# Side-chain preferences of a minibinder for an Actinomycetota toxin

The target was a toxin from Actinomycetota, or possibly one domain of it.

Target sequence: MEVLRSAFRHGILTEDIHHAVRYSLVLEQIGEDPVRYLVLGPACSGRLLELVVLDRPQGPAVIHAMGMRPKYQRLLPKGGSR

Starting binder sequence: QDSRDAMYAAFRRLIERFRRRLEAARADGRNAGERMAALRRKLRRRSRRLTAFFNSWRGPGDPELERLVAEGRRL

Computed backbone of the complex, before any changes:
Amino acid sequence: MEVLRSAFRHGILTEDIHHAVRYSLVLEQIGEDPVRYLVLGPACSGRLLELVVLDRPQGPAVIHAMGMRPKYQRLLPKGGSR
Amino acid sequence: QDSRDAMYAAFRRLIERFRRRLEAARADGRNAGERMAALRRKLRRRSRRLTAFFNSWRGPGDPELERLVAEGRRL
């Protein structure tokens, strides 16, 4: 999965982005034309991240990554997240 | 394990959203056949891309994902 330059604006490391995708707790569509996904999952440290993944014909790309904002807490699985 | 659950949930939501869209297009009646065909094509495209997304990190051949893909095709 490609990680675009825009995903690094908040200083999240590539390995933490990959970890958050691999162990994601939430995948939610948040847009159309083009399709965008919200991904919530842990960095290597366990810190929850929010990612935006752009669905492209050539393959998905991470376009945004930062520490998860509190407004997304309601989307997490009950009792599954620490 | 937990990230597979997130993928299954995302796929179930995709299927349910398109089921509702197809029902709405049928109920509306105006150009329903054309609109439903377009919705089915869009669902198939979205299903392929969501599958490819997950397989890029988890590997192919997940039986539950395959069942969900098949469910979407029957809409």

All structures and binding effects described here were predicted by computation, and none was measured.

## The first helix and position 53

The Arg13 to Thr mutant, set against the starting design, was a weaker predicted binder. Neither sequence could be placed reliably on the target, so no contact explained this first-helix result. The starting design remained the template, the best design so far and the parent of the next mutant.

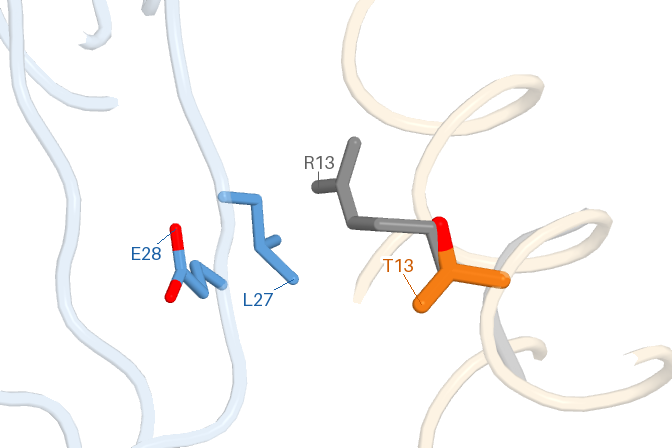
Arg13 to Thr, with the old side chain in gray, the new one in orange, and target Leu27 and Glu28 in blue. Each close-up shows one of several predicted models, with close polar atoms joined by dashes; some don't hold up in repeat predictions, and the text doesn't count them.

With Ala6 to Met and Arg13 to Ala adopted together, the target was expected to be held more weakly. One side chain in the first helix grew and another shrank, but the binding mode stayed undefined, and the template was kept.

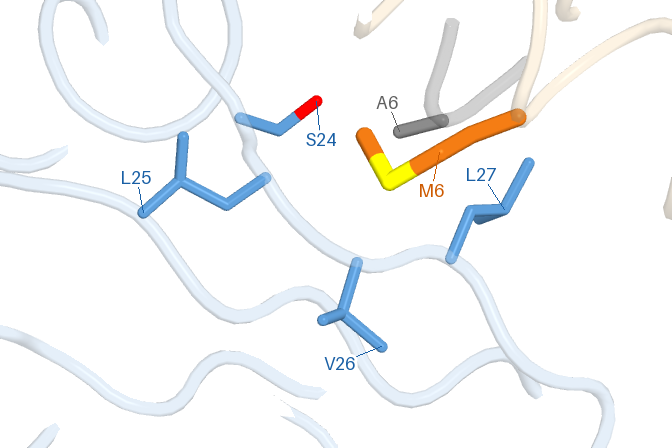
Ala6 to Met, with target Ser24, Leu25, Val26 and Leu27.

Carrying Phe53 to Asn in its second helix, the binder formed a weaker modelled interaction than the template did. A small amide replaced an aromatic ring, again without a dependable structure to interpret, and the mutation was dropped.

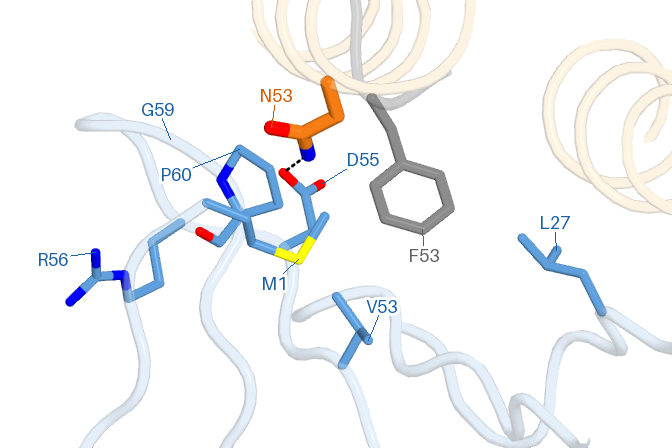
Phe53 to Asn, with target residues including Met1, Leu27, Val53 and Pro60.

Predicted affinity for Phe53 to Trp was greatly improved. The binder now took up a well-defined position, its indole ring lying against target Met1, Val21, Leu27, Tyr37, Val39, Val53 and Pro60. The larger ring probably filled this mostly hydrophobic patch, centred on the target's strands, more completely than Phe or Asn could. This mutant became the template.

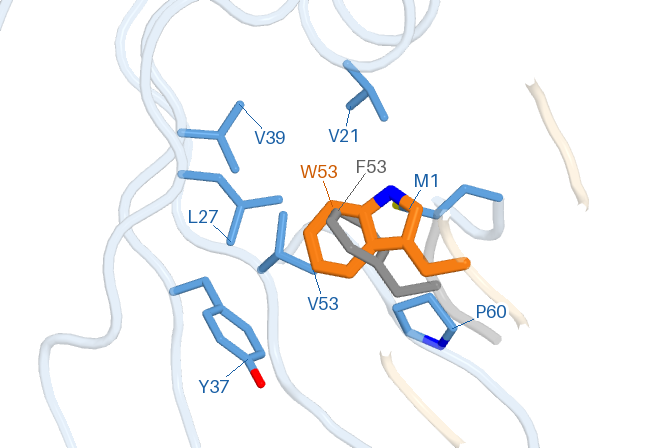
Phe53 to Trp, with target Met1, Val21, Leu27, Tyr37, Val39, Val53 and Pro60.

## The surface around target Leu27

Met7 to Phe was computed to be about neutral for binding. Both side chains reached from the first helix to target Leu27, which suggested that the ring offered nothing beyond the nonpolar contact that Met already made. Met7 was retained.

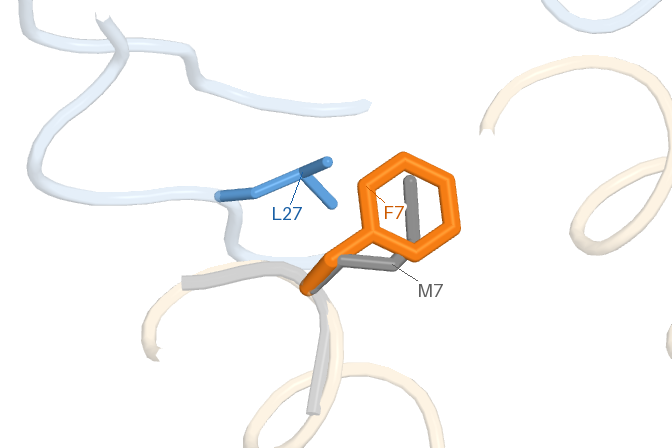
Met7 to Phe, with target Leu27.

The mutant combining Ala6 to Leu and Ala10 to Gly was a far weaker predicted binder than the template. Ala6 had rested on target Leu25 and Val26, and Ala10 on target Leu27, whereas the mutant had no reliable placement. Leu may have crowded the strand, or Gly may have removed a useful methyl group and loosened the helix. Both alanines were kept.

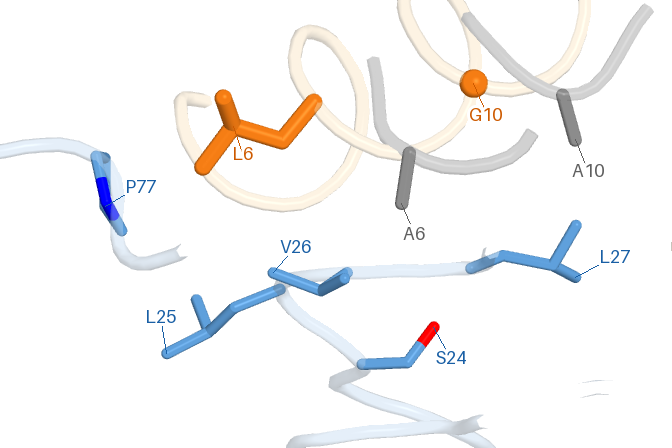
Ala6 to Leu and Ala10 to Gly, with target residues including Leu25, Val26 and Leu27.

Had Met7 to Tyr and Arg17 to Tyr been adopted, the target would have been held far more weakly, according to the prediction. Tyr7 still met target Leu27, while position 17 exchanged a glancing contact with target Gln29 for one with Glu32. The binder shifted, however, losing the salt bridge from its Arg21 to target Glu32 and the contact of its Leu50 with target Tyr37. These losses plausibly mattered, although neither tyrosine could be singled out as their cause.

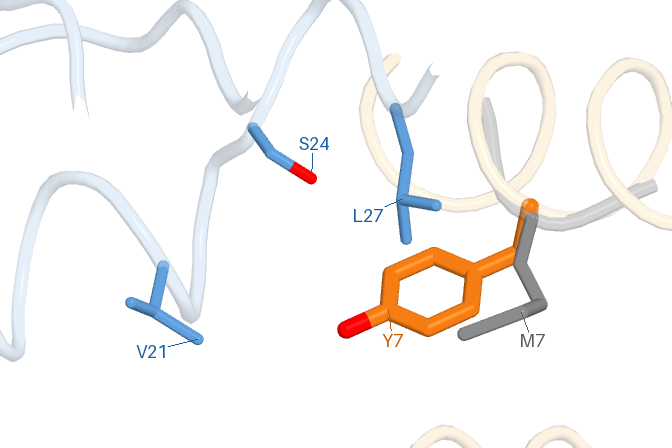
Met7 to Tyr, with target Val21, Ser24 and Leu27.

Carrying Trp53 to Leu, the binder formed a much weaker predicted interaction than the template did. Leu reached target Leu27, Tyr37 and Pro60 but not Met1, Val21, Val39 or Val53. Binder Arg46 also lost its hydrogen bonds to target Gln29 and Tyr37, and binder Arg49 moved its packing from target Pro57 to Asp55. New contacts from binder Trp57 to target Met1 and Leu27 apparently did not compensate, and Trp53 stayed.

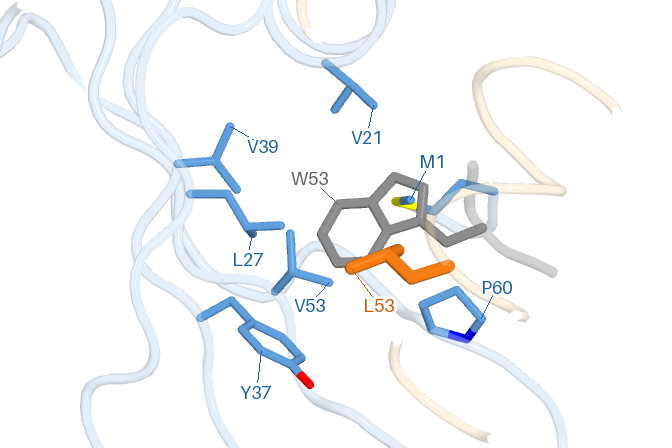
Trp53 to Leu, with target residues including Met1, Leu27, Tyr37 and Pro60.

## Polar and nonpolar contacts of the two helices

Arg46 to Asn with Trp57 to Val, both in the second helix, was roughly neutral for modelled binding. Asn46 preserved the hydrogen bond to target Tyr37 but gave up the one to Gln29 and the contact with Val35. Val57 touched target Arg22 but, unlike Trp, not Val21, and binder Arg58 came close to the like charge of target Arg22. The lost contacts were either dispensable or offset, and the template was unchanged.

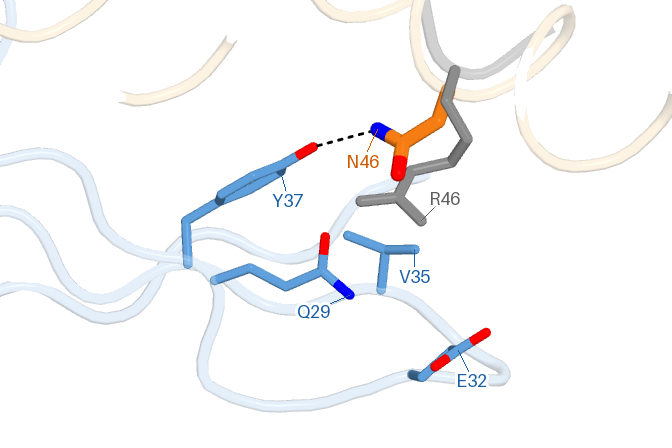
Arg46 to Asn, with target Gln29, Glu32, Val35 and Tyr37.

Set against the template, the Ala10 to Pro mutant was a far weaker predicted binder. Ala10 had sat against target Leu27, but no trustworthy complex emerged with Pro. Lacking a backbone amide hydrogen, proline probably distorted the first helix where it met the strand, and it was not retained.

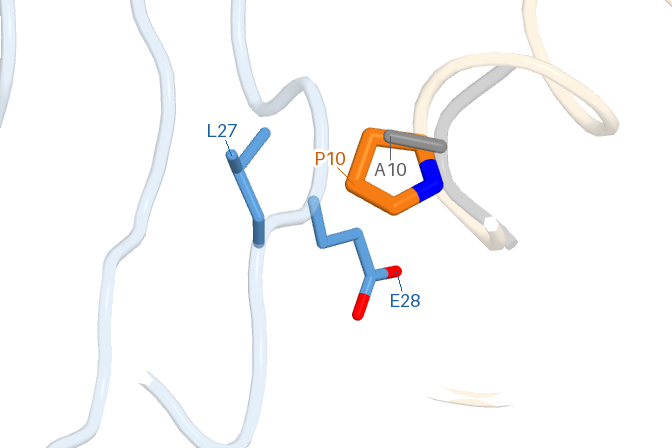
Ala10 to Pro, overlaid on the template's position, with target Leu27 and Glu28.

With Arg21 to Tyr in place, the target was expected to be held much more weakly. This first-helix arginine had formed a salt bridge with Glu32 in a target loop, which a neutral phenol could not reproduce. That loss may explain why the binder's orientation became uncertain, and Arg21 was kept.

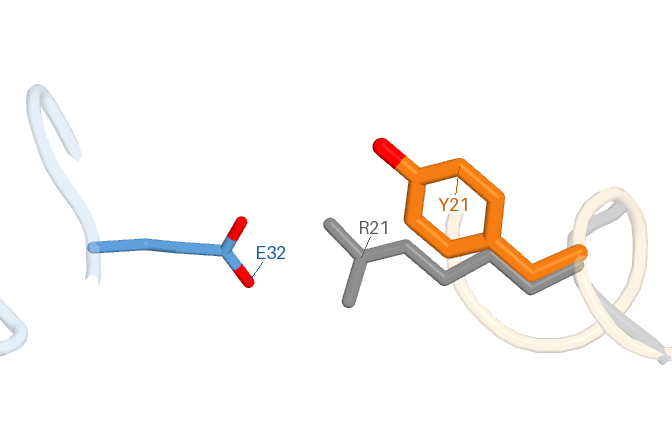
Arg21 to Tyr, overlaid on the template's position, with target Glu32.

Bearing Trp53 to Ile, the binder made a far weaker computed interaction than the template did. The broad contact of the indole gave way to an unresolved binding mode, and the mutant was discarded. As with Leu, hydrophobicity alone seemed insufficient without a large, flat ring to span the patch.

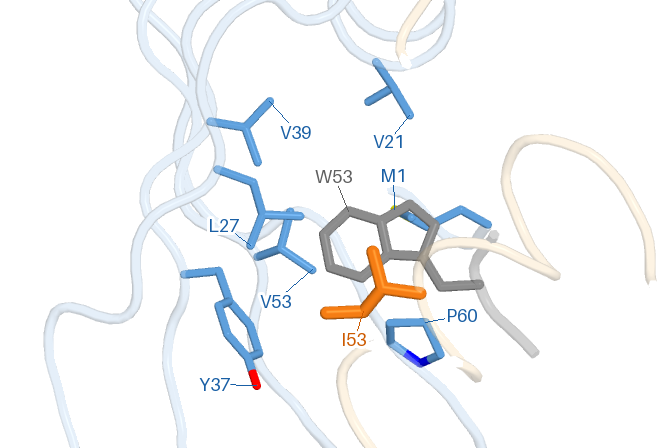
Trp53 to Ile, with target residues including Leu27, Tyr37, Val39 and Val53.

## The surface from target Arg22 to Leu27

Predicted affinity for Ser3 to Gln with Arg58 to Gln was essentially unaltered. In the binder's amino-terminal loop, Gln3 stayed against target Tyr23 but lacked the hydrogen bond that Ser had made to the backbone of target Arg22. In the second helix, Arg58 had only grazed target Arg22, and Gln58 made no persistent contact. Neither lost interaction appeared essential, and the template stood.

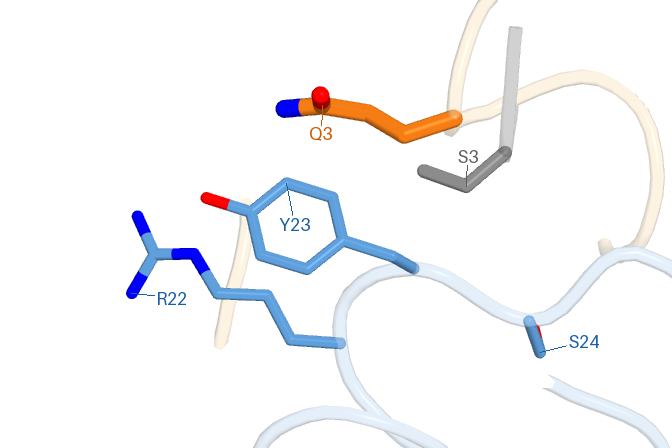
Ser3 to Gln, with target Arg22, Tyr23 and Ser24.

Ala10 to Leu was predicted to be strongly destabilizing for binding. Where Ala had fitted against target Leu27, Leu left the binder without a credible placement. The helix probably approached the strand too closely to admit a larger side chain, and Ala10 was again retained.

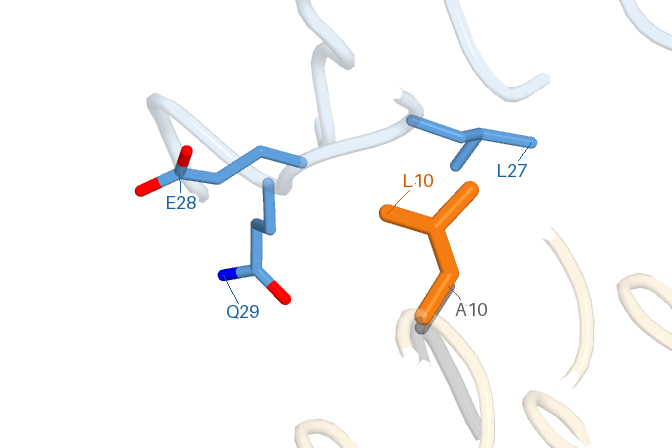
Ala10 to Leu, overlaid on the template's position, with target Leu27, Glu28 and Gln29.

The mutant pairing Ser3 to Pro with Trp57 to Val was a stronger predicted binder than the template. Pro3 kept the contact with target Tyr23 while giving up the hydrogen bond to target Arg22. Val57 lost target Val21 but remained against Arg22 and hydrogen-bonded to it through its own backbone. Binder Arg58 also settled against target Arg22 despite their like charges, while binder Trp53 no longer reached target Val21.

Proline may have stiffened the loop, and the smaller Val may have let the second helix draw nearer to target Arg22. Neither mutation was tested alone, and Val57 had earlier belonged to a neutral pair, so the gain was assigned to the combination. This mutant became the template.

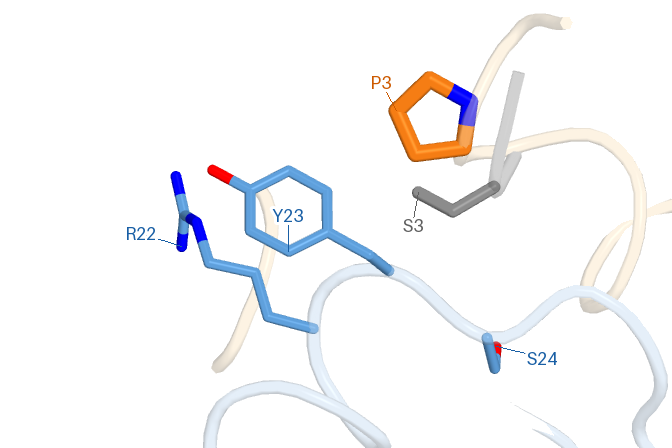
Ser3 to Pro, with target Arg22, Tyr23 and Ser24.

## The middle of the second helix

Had Arg46 to Trp and Arg49 to Ile been adopted, the predicted hold on the target would have been far weaker. Arg46 had hydrogen-bonded to target Gln29 and Tyr37 and touched Val35, while Arg49 had formed a salt bridge with target Asp55 and lain against Pro57. The mutant could not be positioned reliably, perhaps because its hydrophobic side chains suited the polar partners poorly.

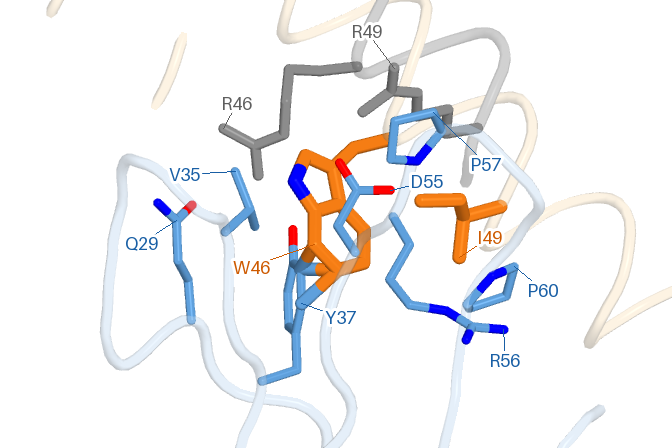
Arg46 to Trp and Arg49 to Ile, with target residues including Gln29, Tyr37, Asp55 and Pro57.

Carrying Arg49 to His and Trp53 to Phe, the binder formed a much weaker modelled interaction than the template did, with no settled geometry. His, shorter and mostly uncharged, was unlikely to sustain the salt bridge to target Asp55. Phe restored the smaller ring of the starting design, which might alone have explained the decline. Neither mutation was kept.

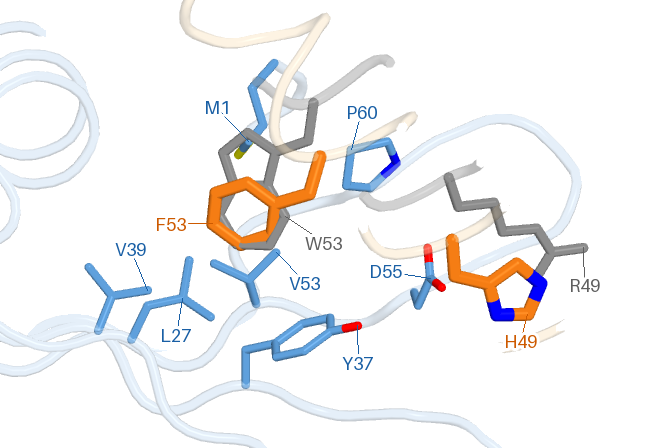
Arg49 to His and Trp53 to Phe, with target residues including Leu27, Tyr37 and Asp55.

Predicted affinity for Arg49 to Trp with Trp53 to Ile was severely compromised. The pair removed both the charge facing target Asp55 and the indole on the hydrophobic patch, leaving no defined complex. A tryptophan one helical turn away evidently did not rescue Ile53, and the template was retained.

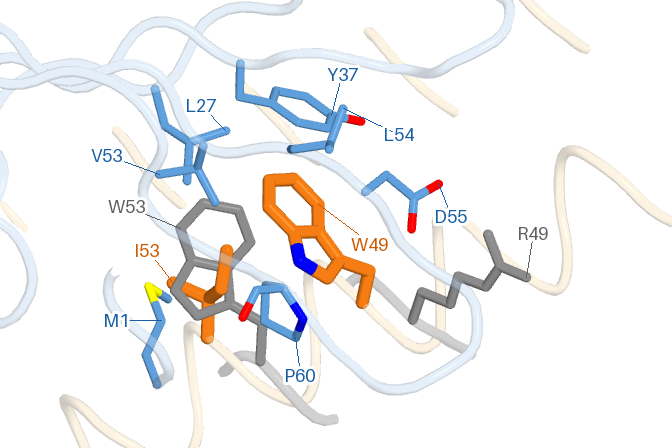
Arg49 to Trp and Trp53 to Ile, with target residues including Tyr37, Val53, Asp55 and Pro60.

## The interface as a whole

The best design overall carried Ser3 to Pro, Phe53 to Trp and Trp57 to Val. It had a confidently modelled interface and was predicted to bind far better than the starting design.

Final binder sequence: QDPRDAMYAAFRRLIERFRRRLEAARADGRNAGERMAALRRKLRRRSRRLTAWFNSVRGPGDPELERLVAEGRRL

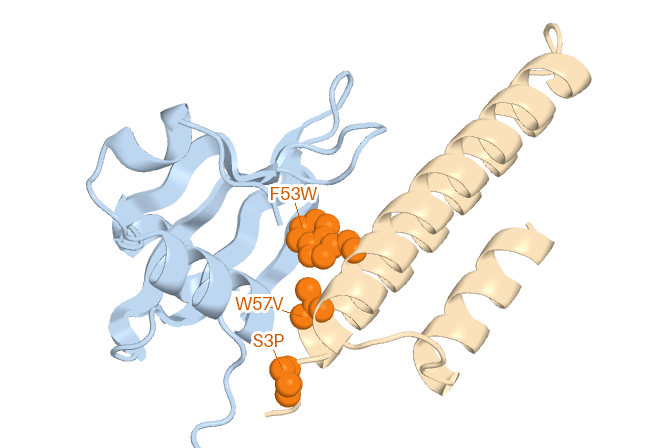
The final complex, with the target in pale blue, the binder in pale orange and the side chains that differ from the start as orange spheres.

Above all, the predictions favored Trp at binder position 53, covering the hydrophobic patch around target Leu27, Tyr37 and Val39; every smaller residue tried there did much worse. Along target Leu25 to Leu27, they favored Ala at binder position 10 and, less certainly, at position 6, with Met or Phe at position 7.

Around this core, the preferred design paired binder Arg21 and Lys42 with target Glu32, and binder Arg49 with target Asp55. Binder Leu50 and a hydrogen-bonding residue at position 46 met target Tyr37. Lys42 and Leu50 were never varied, however, and positions 46 and 49 changed only in double mutants. Near target Arg22 and Tyr23, binder Pro3 and Val57 were favored together.

The predictions argued against shrinking binder Trp53, placing Pro or Leu at position 10, introducing tyrosines at both 7 and 17, and exchanging the salt-bridging arginines for uncharged residues.